Engineer: The target is an HTH hxlR-type domain-containing protein from Bacillota, possibly just one domain of it: MNEQTGGDENGKENAGASICEVLQILGAKWALLVLEGLLKGPQRFNQLQRNLAIVKTQSLTDTLRHLEKNGLVHREVFVTVPVTVEYSLTDKGKEFQIALMEMEKWVQKWGNPPAAESAI

The starting nanobody, numbered sequentially along its chain, is: QVQLQESGGGLVQAGESLRLSCAASGGTSSIELMGWFRQAPGKEREFVASILVKNGKKYAMDFVKGRFTISRDNSKNTLYLQMNSLKPEDTAVYYCAALTRDNNSDNEDDLFYWGQGTQVTVSS

Analyst: All structures and binding effects here are computed, not measured.

Engineer: What happens with leucine 52 to isoleucine in CDR2, plus serine 105 to phenylalanine in CDR3?

Analyst: The pair is predicted to weaken binding. Leu52 rests against the target's Val79, and Ser105 only grazes its Asn46. The variant cannot be placed reliably, so either the changed branching or the added ring could be responsible.

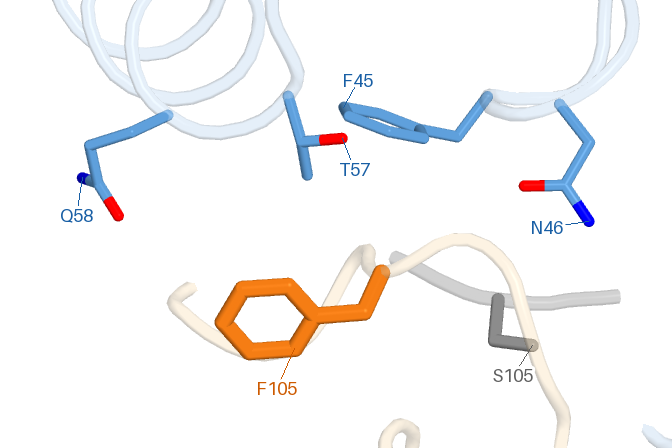
Serine 105 to phenylalanine near the target's Phe45 and Asn46, with the old side chain gray, the new one orange and target residues blue. Dashes in these pictures mark polar contacts in a single prediction; the text follows the consensus of the predictions, so the two can differ.

Engineer: And leucine 99 to tryptophan, in CDR3?

Analyst: This is predicted to impair binding. Leu99 lies against the target's strand residues Val77 and Val85. Tryptophan may be too bulky there, though its placement is uncertain.

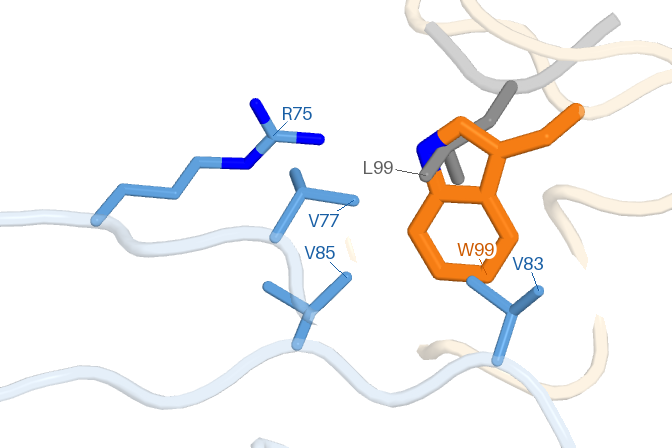
Leucine 99 to tryptophan beside the target's Val77 and Val85.

Engineer: How about aspartate 102 to glutamate, in CDR3?

Analyst: It is predicted to be neutral. Both acids form a salt bridge with the target's Arg65. The longer glutamate also leans on that arginine, and the binder's Leu33 and Lys57 gain contacts, but without net benefit. The starting sequence remains the working design.

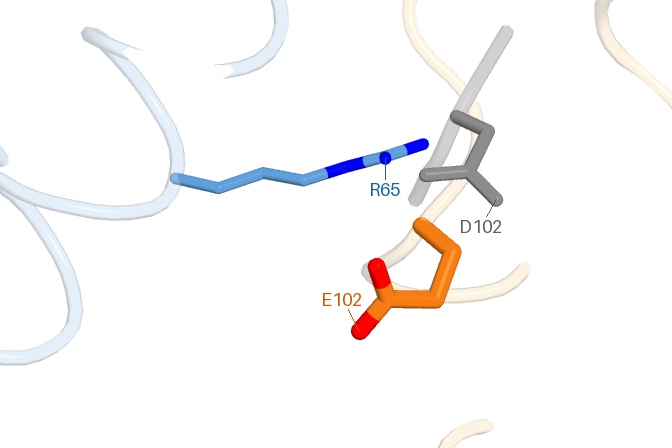
Aspartate 102 to glutamate beside the target's Arg65.

Engineer: What about asparagine 103 to threonine with serine 105 to tyrosine, both in CDR3?

Analyst: The combination is computed to be unfavorable. Asn103 makes a backbone hydrogen bond to the target's Arg75, and the variant's contacts are uncertain. Both variants with a ring at 105 fare worse, but each carries another mutation, so crowding is only a suspicion.

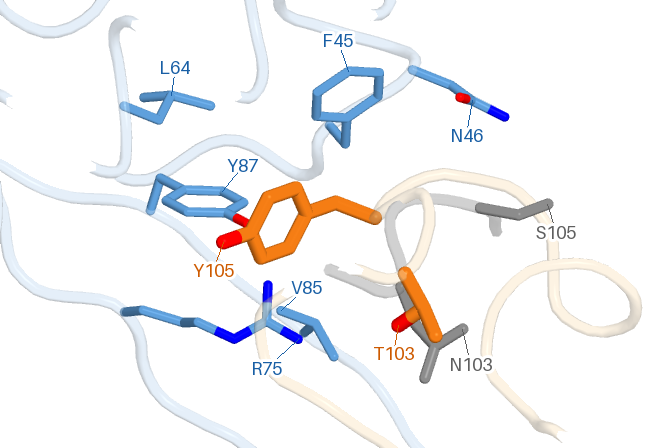
Asparagine 103 to threonine and serine 105 to tyrosine, overlaid on the earlier pose near the target's Phe45, Asn46 and Arg75.

Engineer: Aspartate 106 to threonine, in the same loop?

Analyst: That is predicted to be deleterious. Asp106 sits against the target's Arg44 and Asn46. No dependable pose emerges, but losing a negative charge beside an arginine is a plausible cause.

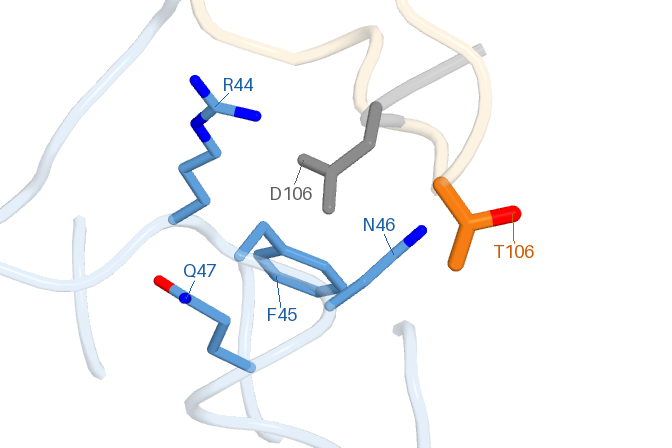
Aspartate 106 to threonine, overlaid on the earlier pose near the target's Arg44 and Asn46.

Engineer: What does glutamate 32 to leucine do in CDR1?

Analyst: It is predicted to weaken binding. Glu32 touches the target's Val77 and forms a salt bridge with Arg75. The variant's pose is unclear, but leucine cannot pair with that charge, which probably matters.

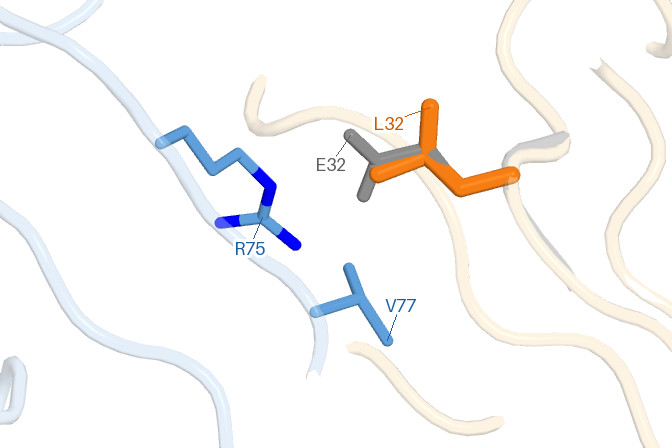
Glutamate 32 to leucine, overlaid on the earlier pose beside the target's Arg75 and Val77.

Engineer: And leucine 99 to methionine?

Analyst: Binding is predicted to stay about the same. Methionine keeps the contacts with the target's Val77 and Val85, suggesting that a flexible hydrophobic chain fits where tryptophan does not. Elsewhere, the binder's Asp106 gains a hydrogen bond and Arg101 loses its salt bridge. Leucine stays.

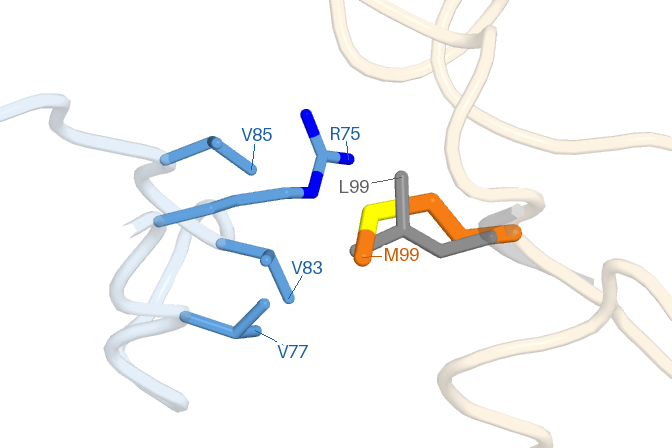
Leucine 99 to methionine beside the target's Val77 and Val85.

Engineer: What of arginine 101 to alanine, in CDR3?

Analyst: This mutation is predicted to be neutral. The salt bridge to the target's Glu68 disappears, and alanine only brushes Arg65 and Arg75. That bridge seems dispensable, although a new hydrogen bond from the binder's Asp106 to Asn46 may compensate. The working design is unchanged.

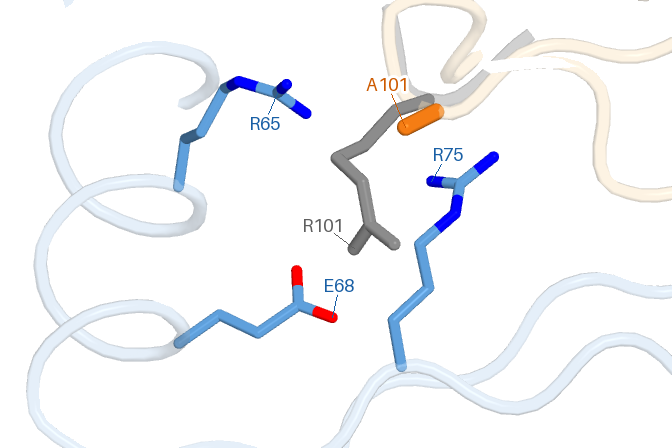
Arginine 101 to alanine near the target's Arg65, Glu68 and Arg75.

Engineer: Glutamate 108 to arginine, also in CDR3?

Analyst: The charge reversal is predicted to impair binding. Glu108 hardly reaches the target's Pro82 and the variant has no trustworthy pose, so the contacts don't explain it.

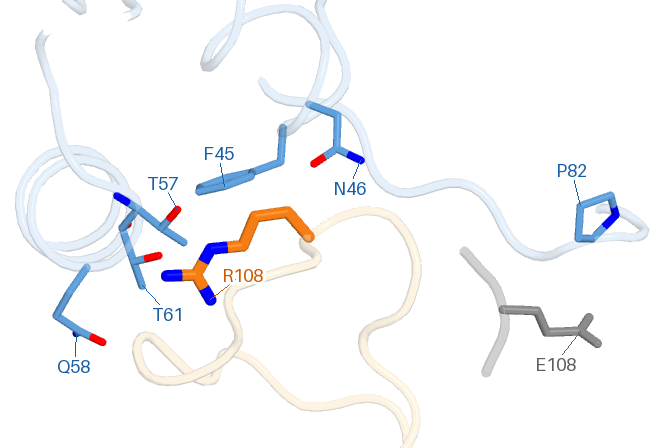
Glutamate 108 to arginine, overlaid on the earlier pose near the target's Asn46 and Pro82.

Engineer: How does asparagine 104 to tyrosine fare in CDR3?

Analyst: It is predicted to strengthen binding greatly, and becomes the working design. Asn104 touches the target's Phe45 and hydrogen-bonds to Thr61. Tyrosine nestles among Phe45, Thr61, Leu64, Arg65, Glu68 and Tyr87, and hydrogen-bonds to Glu68 instead.

The ring likely fills a largely helical pocket that asparagine leaves partly empty. On the binder, Leu33, Lys57 and Met61 gain valine contacts, while Leu111 loses its contact with Val83 and both Arg101 and Asp102 lose their salt bridges.

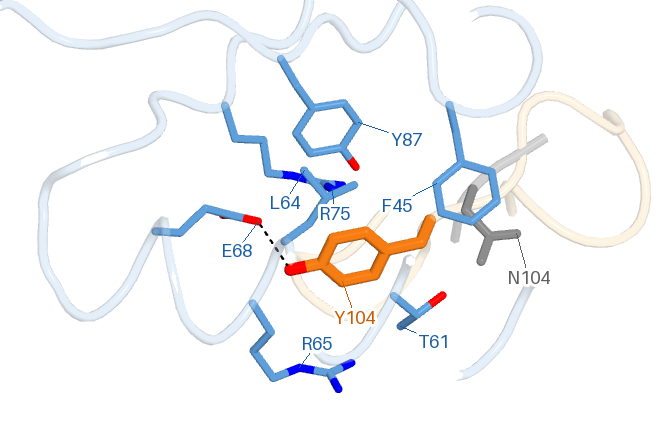
Asparagine 104 to tyrosine among the target's Phe45, Thr61, Leu64, Arg65, Glu68 and Tyr87.

Engineer: On that design, what about serine 50 to arginine in CDR2 with phenylalanine 112 to isoleucine in CDR3?

Analyst: Together they are predicted to be strongly deleterious. Ser50 skims the target's Val79 and Val83, while Phe112 rests on Val83. A large charged group may suit this nonpolar loop poorly, or the lost ring may matter. The pose is uncertain and the effects cannot be separated.

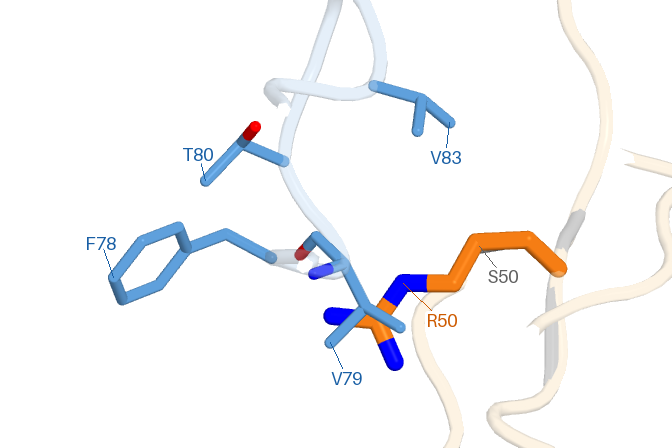
Serine 50 to arginine, overlaid on the earlier pose near the target's Val79 and Val83.

Engineer: And tyrosine 59 to isoleucine, in CDR2?

Analyst: This is predicted to improve binding, and it is carried forward. Both side chains contact the target's Val79 and Val81, and the binder's Asp106 loses some close contact with Arg44. A compact aliphatic chain may fit the valines better, but the contacts alone don't explain the gain.

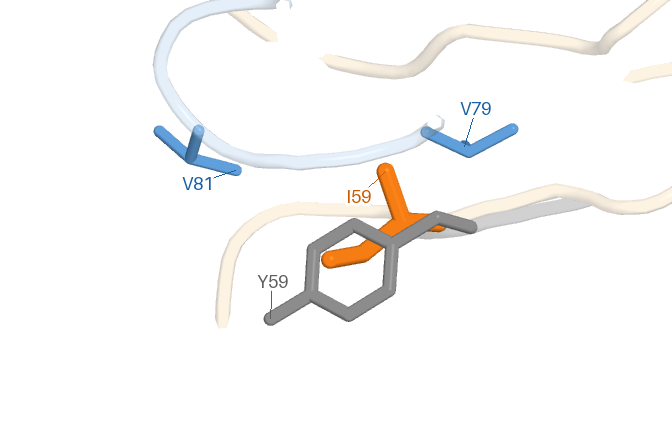
Tyrosine 59 to isoleucine beside the target's Val79 and Val81.

Engineer: What about leucine 33 to methionine in CDR1, with aspartate 102 to tyrosine?

Analyst: The variant is computed to be highly unfavorable. Met33 keeps leucine's contacts with the target's Val77 and Val83 and adds Val79. Tyr102 makes a backbone hydrogen bond to Arg65, which Asp102 by now only grazes. Meanwhile, the binder's Tyr104 trades its snug contact with Glu68 for one with Arg75. Disturbing that pocket may be the cost, though neither mutation is isolated.

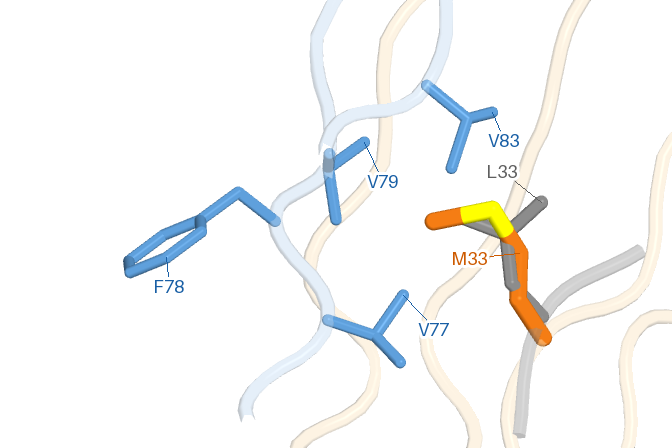
Leucine 33 to methionine near the target's Val77, Val79 and Val83.

Engineer: And arginine 101 to serine with asparagine 103 to arginine?

Analyst: These are predicted to be beneficial, and both join the working design. Position 101 still scarcely meets the target's Arg75, and Arg103 keeps the backbone hydrogen bond to it. Elsewhere on the binder, Leu99 gains Val83 as Leu33 loses it, Leu111 reaches Val85, and Asp102's backbone bonds to Arg65. CDR3 may settle better, but neither mutation can take sole credit.

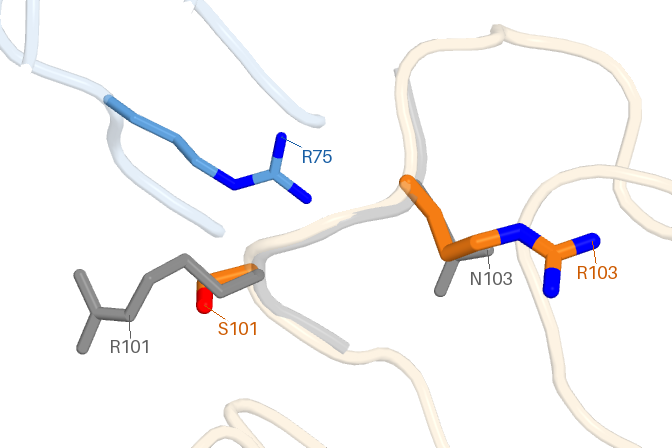
Arginine 101 to serine and asparagine 103 to arginine near the target's Arg75.

Engineer: What does aspartate 106 to glutamate do?

Analyst: It is predicted to be neutral, so aspartate stays. Both acids form a salt bridge with the target's Arg44 and hydrogen-bond to Asn46. Glutamate adds contact with Arg44 and a bond to Phe45's backbone, while the binder's Leu111 loses Val85. Given the threonine result, charge seems more important than length.

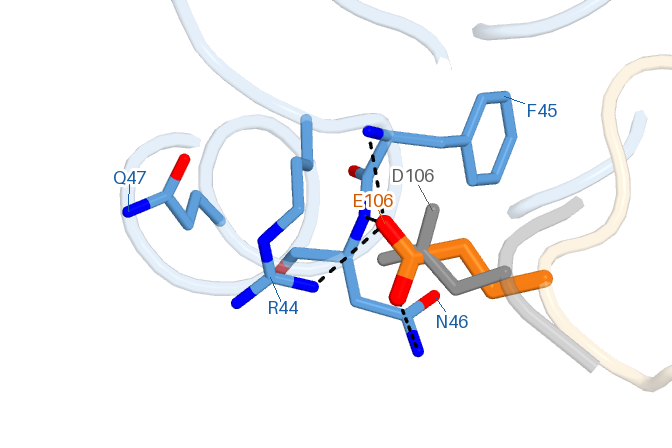
Aspartate 106 to glutamate beside the target's Arg44, Phe45 and Asn46.

Engineer: Which design is best overall?

Analyst: The one with Ile59, Ser101, Arg103 and Tyr104. It is predicted to bind far better than the start, with moderate confidence in its interface: QVQLQESGGGLVQAGESLRLSCAASGGTSSIELMGWFRQAPGKEREFVASILVKNGKKIAMDFVKGRFTISRDNSKNTLYLQMNSLKPEDTAVYYCAALTSDRYSDNEDDLFYWGQGTQVTVSS

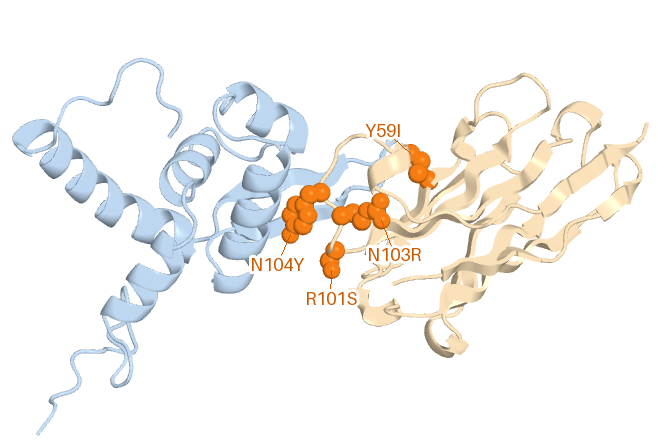
The final complex, with the target pale blue, the binder pale orange and side chains that differ from the start as orange spheres.

Engineer: What does this target want from a binder?

Analyst: Above all, the predictions favor tyrosine at binder position 104, filling the pocket around the target's Phe45, Leu64 and Tyr87 and bonding to Glu68. They favor acids at 32 and 106, facing Arg75 and Arg44, and the modelled interface retains backbone bonds to Arg75 from 100 and 103.

The target's valines from 77 to 85 are best met by hydrophobic side chains, including isoleucine at binder position 59 and leucine or methionine at 99. The predictions argue against tryptophan at 99, removing the acids at 32 or 106, and arginine at 108. Rings at 102 or 105 and arginine at 50 are also suspect, though they appear only alongside other mutations.